# Editing a nanobody against a nucleotidyltransferase substrate-binding family protein

The target, a nucleotidyltransferase substrate-binding family protein: MKKLDNFANCLDILKQADFELADSNDIYRMGVVGQFNLTFELAWKALQEVLRMHGVEGAETGSPREILQVGYKVGFVNDSSVWLLMLKKRNTSIHIYNEEEIDELIVFIRDSFIPAFTDLEETLQEKLIEVDEW

The starting nanobody, numbered sequentially rather than by an antibody scheme: QVQLVESGGGLVQAGGSLRLSCAASGSISRNAPFGWYRQAPGKQRELVAAIAYFGKAIYADSVKGRFTISRDNAKNTVYLQMNSLKPGDTAVYYCNLFELDDGEKYHYWGQGTQVTVSS

Modelled complex:
């Protein structure tokens, strides 16, 4: 379970973020962005691991986008629009100087991305017990 | 190194109840599911119930509505409450922990506890 454990532990840290401090401390808010990027990386790798366990075609190799698309197709990933937005934000986060774009990202992390990560963690754990042979 | 120790088996009359426990110790993944299997003499080992970390459970059709699996994550312990027991439930019951590593499935087993249901 190393990949699922790493994802779950990283998500726990992100959930504990102090969003009031992120609003008033520039280094801390960039720490929240960094934690989001790491959590997203671990999320799609955990998804790939569980897809491979289920023998899902197209899960052996691929980009984050390809793995998320496969996961959505087979019902492991809900709400593809939120996950595609995460991917876009992760891909552009290292080039952001604009405080308004960072503020927007922090709001998405709190209100949309953390709930979607939580849903994926629960779904992946359910998929661990949904095999014909235990 | 993971160890699973079952307890709570015994002899009970049909219609009775038993509660099995399984304590896990060692290097246990927090996300590893627990399960209960059973094996009657001359039969293959079969899944009875499994439970995920967040409490989602599945059951064999033969035990649905009669058996309840639960887990205490703080104690790394899984339980099987067995109600309305039938002679056909007689078996050795095994605790199971499931690990996943690089797409490969890996199981840990306890020694088993005997459940005998008399008519």
């Amino acid at each position: 379970m190393k990949k699922l454990d790493n994802f779950a532990n990283c998500l726990d840290i992100l959930k504990q973020a102090d969003f009031e401090l992120a609003d008033s401390n520039d280094i801390y808010r960039m720490g929240v962005v960094g934690q989001f990027n790491l959590t997203f990386e671990l999320a799609w790798k955990a998804l790939q691991e569980v897809l491979r366990m289920h023998g899902v075609e197209g899960a052996e190799t691929g980009s984050p986008r390809e793995i998320l698309q496969v996961g959505y197709k087979v019902g492991f990933v809900n709400d593809s629009s939120v996950w595609l937005l995460m991917l876009k934000k992760r891909n552009t986060s290292i080039h952001i100087y604009n405080e308004e774009e960072i503020d927007e990202l922090i709001v998405f992390i709190r209100d949309s991305f953390i709930p979607a990560f939580t849903d994926l963690e629960e779904t992946l754990q359910e998929k661990l017990i949904e095999v014909d042979e235990w | 190194q993971v160890q699973l120790v079952e307890s709570g088996g015994g002899l009970v009359q049909a219609g009775g109840s038993l509660r099995l426990s399984c304590a896990a110790s060692g290097s246990i993944s927090r996300n590893a599911p627990f399960g209960w299997y059973r094996q009657a003499p001359g039969k293959q080992r079969e899944l009875v119930a499994a439970i995920a970390y967040f409490g989602k459970a599945i059951y064999a059709d033969s035990v649905k509505g009669r058996f309840t699996i639960s887990r205490d994550n703080a104690k790394n312990t899984v339980y099987l409450q067995m109600n309305s027991l039938k002679p056909g439930d007689t078996a050795v019951y095994y605790c199971n922990l499931f690990e996943l590593d690089d797409g490969e499935k890996y199981h840990y087993w306890g020694q088993g506890t005997q459940v005998t249901v008399s008519s």

All structures here were computed, and all outcomes are predictions from those modelled interfaces, not measurements.

## Pro33Asp/Phe34Ser/Tyr53Leu

The nanobody's Pro33, in CDR1, sat against the target's Met1, Leu128, Ile129 and Trp134. Phe34 only grazed target Trp134, as did CDR2's Tyr53 with Gln125.

The variant ranked far worse than the starting design, with no reliable pose. A charge in that hydrophobic patch was a plausible cause, though the three edits could not be separated.

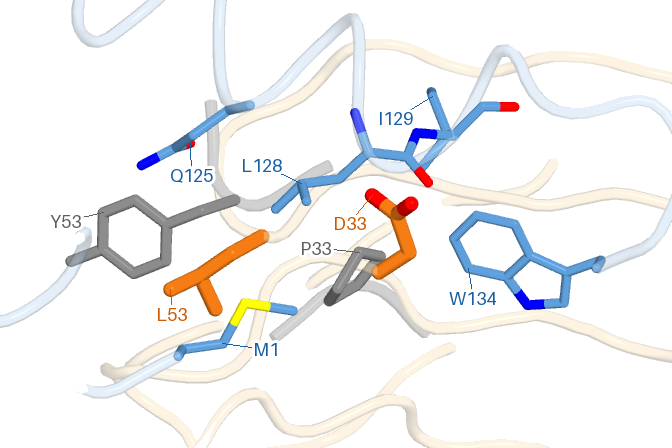
Pro33Asp and Tyr53Leu overlaid on the earlier pose, with old side chains gray, new ones orange and target Met1, Gln125, Leu128, Ile129 and Trp134 blue. Dashes in these pictures mark polar contacts in a single prediction; the text goes by what most predictions agree on, which may be fewer bonds.

## Ser29Asn/Phe54Leu/Gly103Tyr

Ser29, in CDR1, touched the target's Met1 and hydrogen-bonded to Asp5. CDR2's Phe54 lay along target Glu121, Glu122 and Gln125, while CDR3's Gly103 made a backbone hydrogen bond to target Glu49.

This combination ranked much worse and could not be placed confidently. With all three loops altered, the cause stayed open.

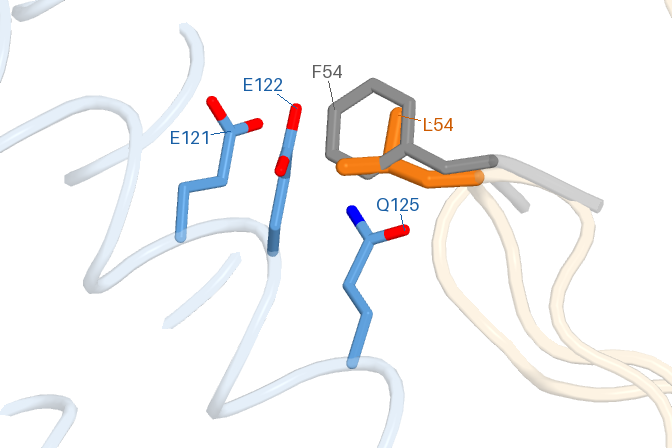
Phe54Leu overlaid on the earlier pose, beside target Glu121, Glu122 and Gln125.

## Pro33Tyr/Phe54His/Phe98Tyr

Pro33 met the target's hydrophobic patch, and Phe54 the helix carrying Gln125. Phe98, in CDR3, nestled among target Met1, Met53, Leu128 and Trp134.

The ranking was far worse, and no dependable complex emerged. Both tyrosines brought bulk and a hydroxyl to a greasy surface, which may have disturbed the fit.

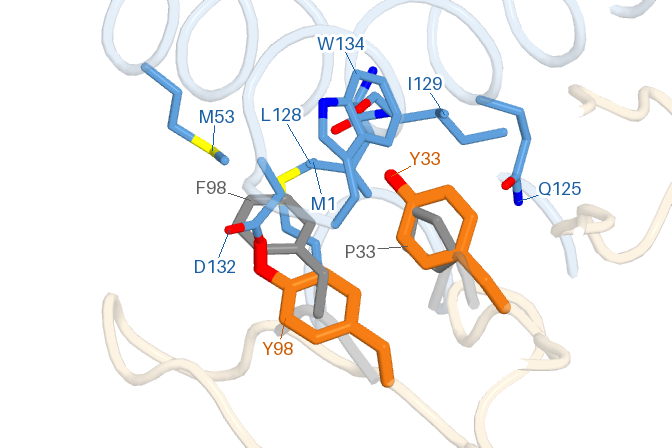
Pro33Tyr and Phe98Tyr near target Met1, Met53, Leu128, Ile129 and Trp134.

## Ser29Thr/Pro33Thr/Asn96Trp

Ser29 and Pro33 both contacted the target's Met1, while Asn96, at the base of CDR3, merely brushed target Trp134.

This variant also ranked far worse, its pose uncertain. Proline restrains a backbone as threonine cannot, so CDR1 may have lost its shape, but either other edit could have contributed.

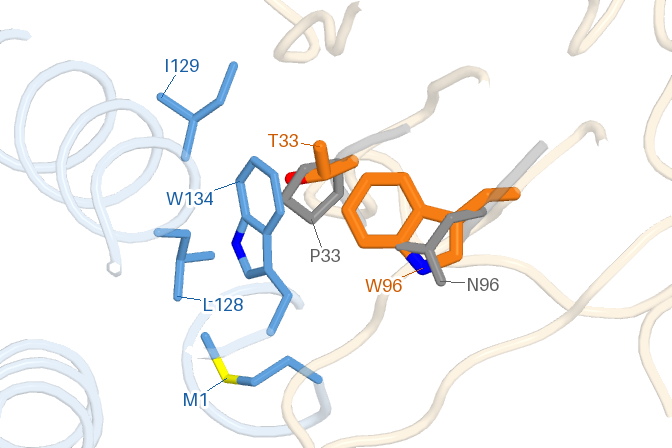
Pro33Thr and Asn96Trp with target Met1, Leu128, Ile129 and Trp134.

## Ile51Arg/Phe98Ile/Leu100Val

CDR2's Ile51 hardly reached the target's Ile129, whereas Phe98 lay in the hydrophobic patch. Leu100, in CDR3, paired backbone to backbone with target Met1 and leaned on Met1, Glu49, Val50 and Met53.

The result ranked much worse, without a trustworthy pose. The smaller, beta-branched replacements in CDR3 might have left gaps, or the arginine might have unsettled CDR2.

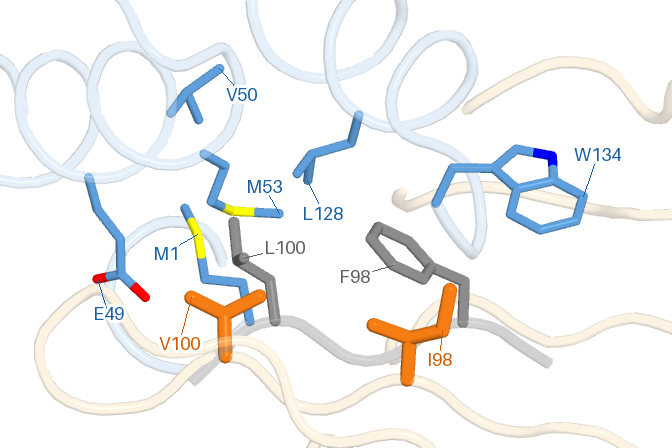
Leu100Val and Phe98Ile among target Met1, Glu49, Val50, Met53, Leu128 and Trp134.

## Gly103Lys

The nanobody's Gly103 hydrogen-bonded through its backbone to the acidic target residue Glu49.

Lysine here ranked far worse and left the pose unresolved. A positive charge near a glutamate looked attractive, but the loop probably needed glycine's small size or backbone freedom.

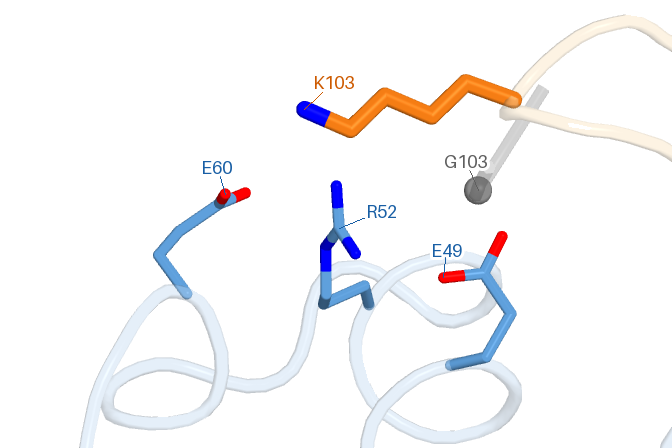
Gly103Lys near target Glu49, Arg52 and Glu60.

## Phe98Tyr/Asp101Trp/Asp102Pro

Within CDR3, Phe98 met the hydrophobic patch and Asp101 skimmed the target's Glu49. Asp102 made a backbone hydrogen bond to Glu49 and a salt bridge to target Arg52.

These edits ranked far worse, with no convincing placement. Proline has neither a backbone NH nor a charge, so it could have cost both of those interactions, although it was not tested alone.

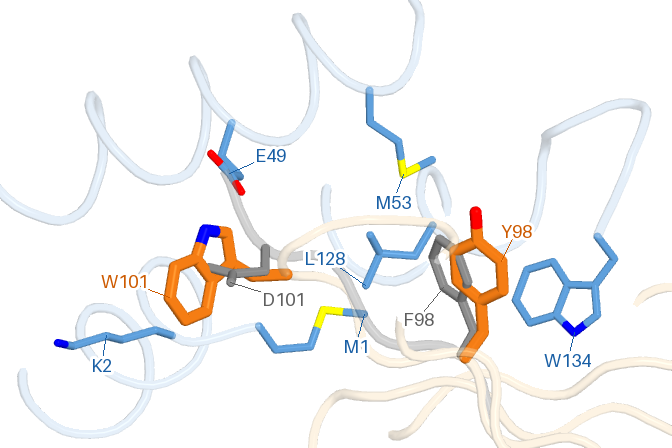
Phe98Tyr and Asp101Trp overlaid on the earlier pose, near target Met1, Glu49, Met53, Leu128 and Trp134.

## Asn31Asp/Phe54Leu/Asp101Trp

CDR1's Asn31 rested on the target's Leu4 and Gln125 and hydrogen-bonded to Asp5 and Gln125. Phe54 also touched Gln125, and Asp101 sat at the fringe near target Glu49.

Again the ranking was much worse and the pose unreliable. One suspect was aspartate at 31, which replaced a hydrogen-bond donor with a negative charge where Asp5 could repel it.

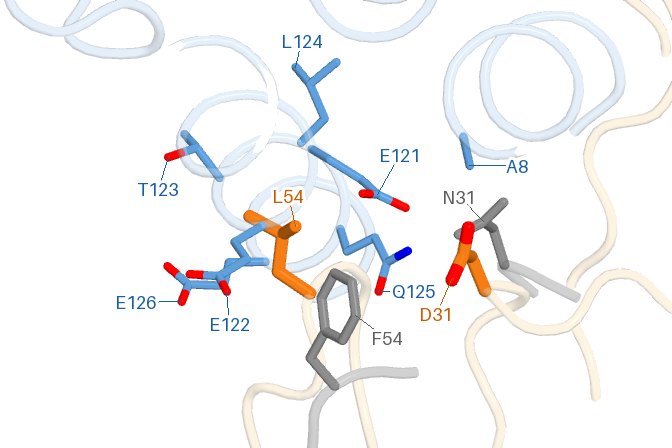
Asn31Asp and Phe54Leu overlaid on the earlier pose, near target Ala8, Glu121, Glu122 and Gln125.

## Ser29Tyr/Asn96Ile/Leu100Trp

Ser29 and Leu100 each contacted the target's Met1, with Leu100 also reaching Glu49, Val50 and Met53. Asn96 had only a glancing contact with target Trp134.

The variant ranked far worse and found no settled pose. Two large rings around Met1 may have crowded the site.

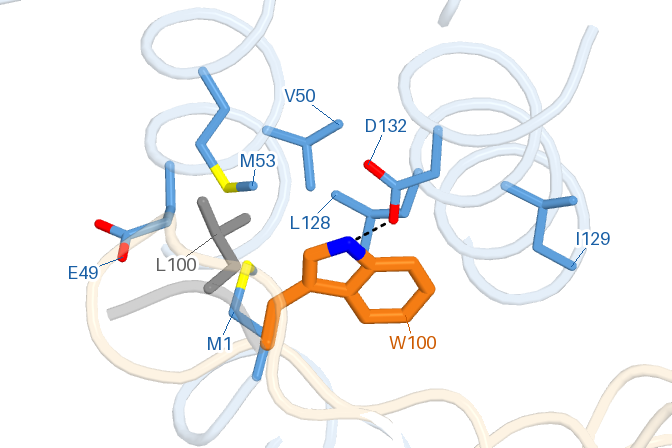
Leu100Trp with target Met1, Glu49, Val50 and Met53.

## Ala50Ser/Glu99Ile/Asp102Phe

CDR2's Ala50 sat against the target's Ile129 and Trp134. In CDR3, Glu99 hydrogen-bonded to the backbone of target Met1, and Asp102 paired with target Arg52.

This set ranked much worse, and its placement was doubtful. It put a polar group on a hydrophobic surface and removed two carboxylates that had partners, any of which might have mattered.

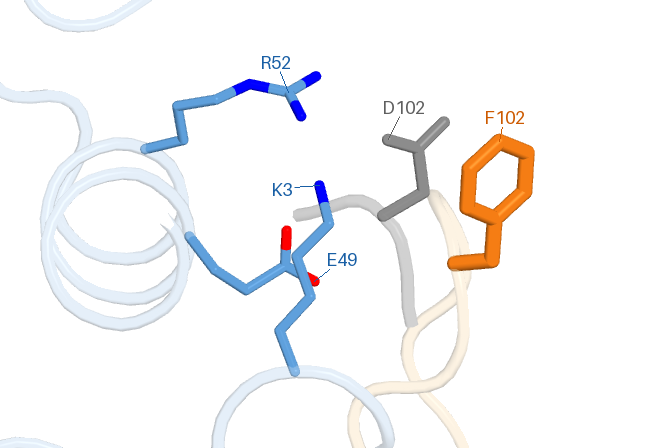
Asp102Phe overlaid on the earlier pose, near target Lys3, Glu49 and Arg52.

## Gly103Trp

Gly103 contacted the target only through its backbone bond to Glu49.

The tryptophan variant ranked far worse, with no credible pose. Since a charged chain and an aromatic ring had each done this alone, the likely problem was having a large side chain here at all.

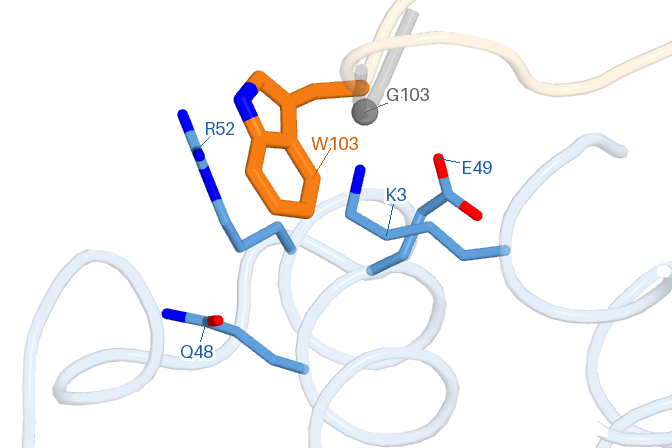
Gly103Trp near target Gln48, Glu49 and Arg52.

## Lys105Arg

Lys105, late in CDR3, lay against the target's Met53.

Arginine ranked better, and this variant replaced the starting design as the incumbent. Arg105 kept the Met53 contact, while in CDR1 Arg30 lost its hydrogen bond to target Asn9 and Asn31 its backbone bond to Asp5. The flat guanidinium group may have suited the methionine, but the contacts did not explain the gain.

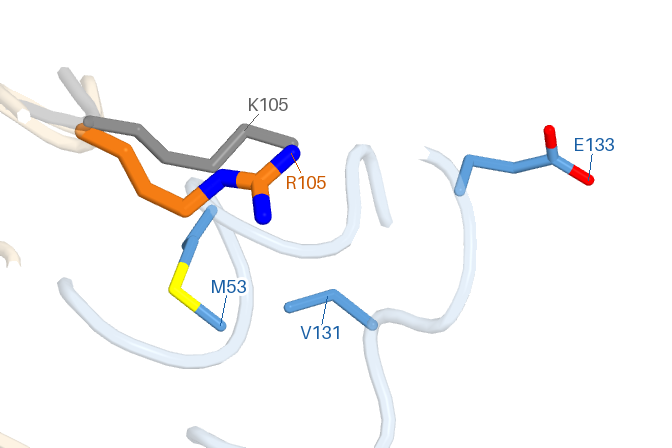
Lys105Arg near target Met53, Val131 and Glu133.

## Ser29Ile

In the incumbent, Ser29 still touched the target's Met1 and hydrogen-bonded to Asp5.

This single edit ranked far worse and gave no reliable pose. Isoleucine removed the hydroxyl and added bulk. Every larger residue tried here had appeared in a much poorer variant, suggesting limited room, though only this one was tested alone.

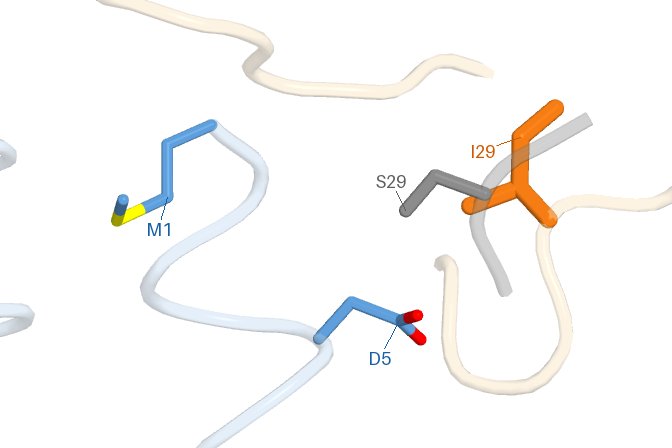
Ser29Ile beside target Met1 and Asp5.

## Arg30Lys/Asn31Thr/Phe98Met

CDR1's Arg30 contacted the target's Ala8 and formed salt bridges with Asp12 and Glu121. Asn31 touched target Met1, Leu4 and Gln125 and hydrogen-bonded to Asp5 and Gln125. Phe98 rested on target Met1, Met53 and Leu128.

The variant ranked better and became the incumbent. Lys30 kept the Asp12 salt bridge and hydrogen-bonded to Asn9, Thr31 kept the Leu4 contact and side-chain bond to Asp5, and both made backbone bonds to Asp5. Met98 settled on target Leu128 and Trp134. Elsewhere, Ser29 lost its Asp5 bond, Phe54 shifted from target Glu121 toward Glu126, and the nanobody's Lys56 regained a salt bridge to Glu126.

Each edit preserved its position's character, whether positive, polar or hydrophobic. CDR1 may have fitted the target's first helix more closely, but no edit could be credited individually.

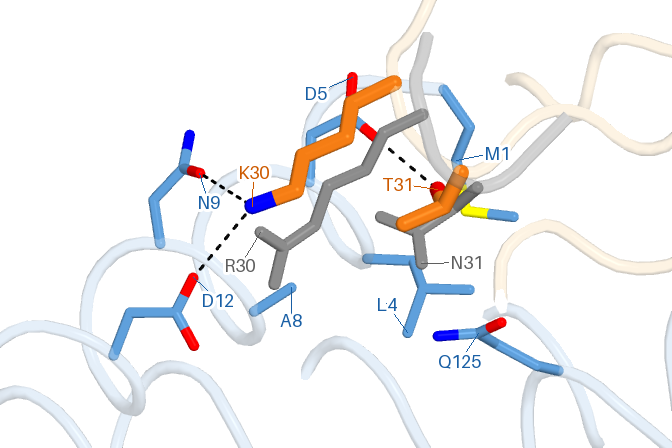
Asn31Thr and Arg30Lys with target Leu4, Asp5, Ala8, Asn9, Asp12 and Gln125.

## Phe54Leu/Lys56Ala/Asp101Glu

Phe54 now lay on the target's Glu122, Gln125 and Glu126, with a backbone bond to Gln125. CDR2's Lys56 formed the salt bridge to Glu126, and Asp101 sat near the like-charged target Glu49.

Together these edits ranked better, giving a new incumbent. Leu54 covered Glu121, Glu122 and Gln125, while Ala56 gave up the salt bridge and scarcely met the target. Glu101 remained near Glu49 but hydrogen-bonded to the backbone of target Met1. Pro33 lost contact with target Leu128.

Glutamate's extra reach may have helped, and the salt bridge was evidently dispensable in this setting. Phe54Leu had appeared in two much poorer variants, so its companions there were the likelier culprits.

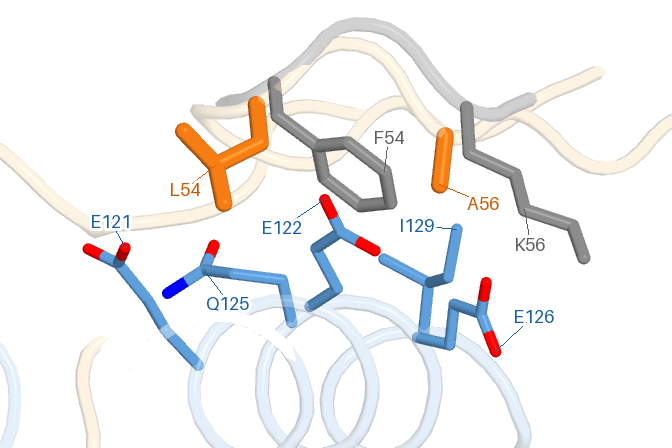
Phe54Leu and Lys56Ala along target Glu121, Glu122, Gln125, Glu126 and Ile129.

## Thr31Ser/Phe34His/Leu100Phe

Thr31 touched the target's Leu4 and hydrogen-bonded to Asp5, while Phe34 had no lasting target contact. Leu100 held its backbone pairing with target Met1 and its contacts with Glu49, Val50 and Met53.

The variant ranked worse than the incumbent. Ser31 kept the Asp5 bonds and added one to Met1's backbone, and His34 grazed target Trp134. Phe100, however, lost the backbone pairing and the Val50 contact. The nanobody also lost Lys30's salt bridge, Met98's contact with target Leu128 and Glu101's bond to Met1, despite new contacts from Ser29, Pro33 and Tyr37. The ring at 100 may have nudged CDR3 out of place.

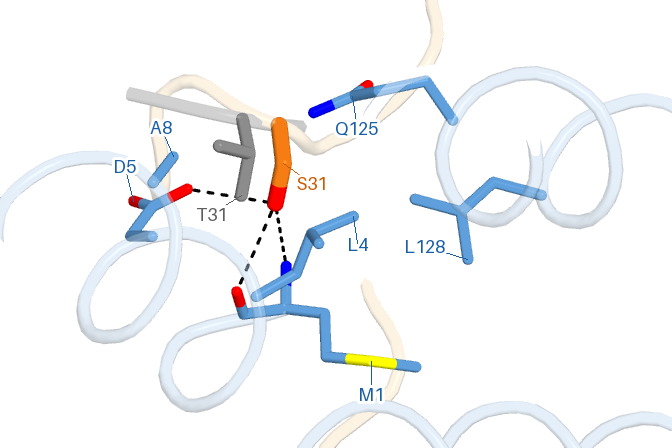
Thr31Ser near target Met1, Leu4, Asp5 and Ala8.

## Ser29Ala/Leu54Ala/Asn96Trp

Ser29 touched the target's Met1, Leu54 covered Glu121, Glu122 and Gln125, and Asn96 made no persistent contact.

This combination ranked far worse. Ala29 still met Met1 and Trp96 reached target Trp134, but Ala54 offered only a backbone bond to Gln125. Pro33 and Arg105 gained contacts, while Tyr53 lost its backbone bond to Gln125, and Glu99 and Glu101 lost their bonds to Met1. Reduced helix coverage and a disturbed CDR3 were both plausible causes.

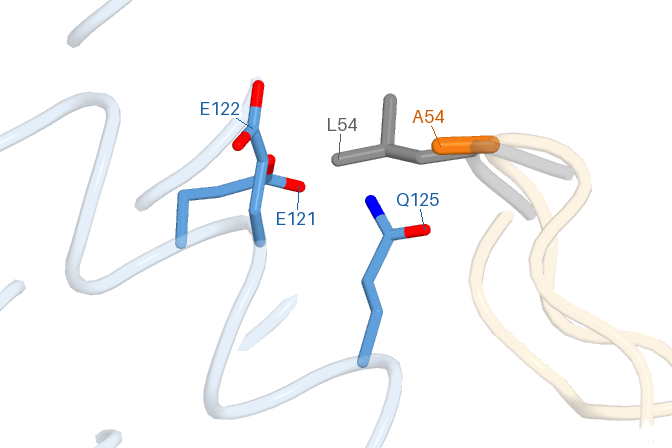
Leu54Ala beside target Glu121, Glu122 and Gln125.

## Lys30Asp/Pro33Phe/Met98Glu

Lys30 engaged the target's Asp5, Asn9 and Asp12. Pro33 rested on target Ile129, and Met98 on Leu128.

The variant ranked much worse, and the nanobody docked differently. Asp30 had no stable contact, Phe33 lay on target Gln69 and Val70, and Glu98 paired with target Lys73. Negative charges facing an acidic helix and a hydrophobic patch probably disfavored the original site.

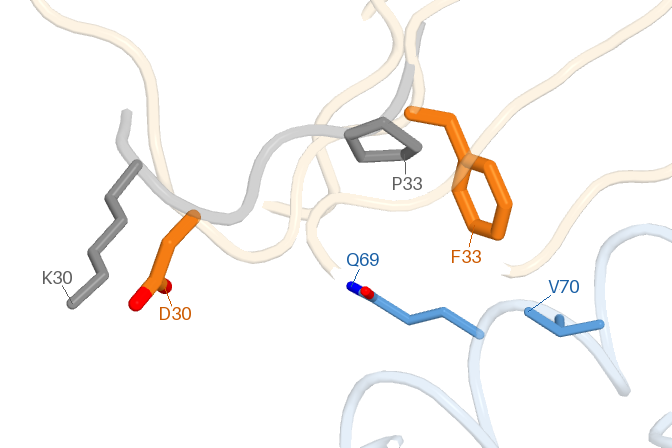
Pro33Phe and Lys30Asp, with the two binders superimposed and target Gln69 and Val70 drawn.

## The final design

The best design carried Lys105Arg, Arg30Lys/Asn31Thr/Phe98Met and Phe54Leu/Lys56Ala/Asp101Glu. It ranked far better than the start, with a confidently predicted interface.

Its sequence: QVQLVESGGGLVQAGGSLRLSCAASGSISKTAPFGWYRQAPGKQRELVAAIAYLGAAIYADSVKGRFTISRDNAKNTVYLQMNSLKPGDTAVYYCNLMELEDGERYHYWGQGTQVTVSS

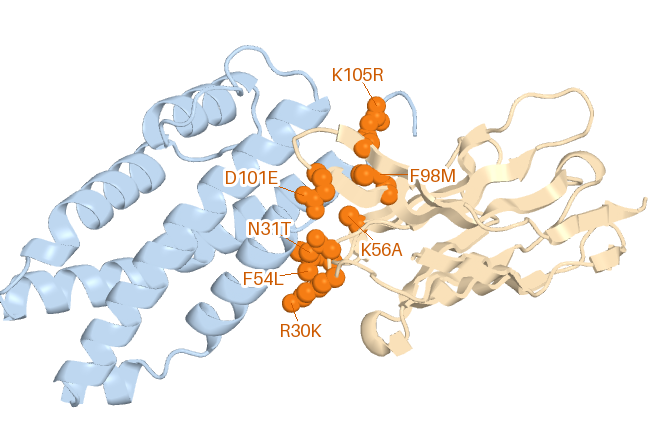
The final complex, with the target pale blue, the nanobody pale orange and side chains that differ from the start as orange spheres.

## What this target wants from a binder

In CDR1, the predictions favored a small serine at 29, a positive residue at 30 facing the target's Asp12, and a neutral hydrogen-bond donor at 31 for Asp5.

Along the target helix from Glu121 to Ile129, they favored nonpolar cover from the nanobody's Pro33, Ala50, Ala52, Leu54, Ile58 and Met98. A salt bridge from position 56 was not required.

In CDR3, they favored leucine at 100, paired with the backbone of target Met1 and flanked by glutamates that hydrogen-bonded to that same residue. Asp102 and Gly103 held target Glu49 through their backbones, and arginine ranked above lysine at 105, against target Met53.

The clearest things to avoid were large side chains at 103 and isoleucine at 29, each tested alone. On weaker evidence from combined edits, the predictions also disfavored replacing Pro33, Leu100 or Asp102, adding bulk at 96, and placing negative charge at 30, 31 or 98. Every improvement came mostly from edits that kept a position's chemistry and adjusted its shape.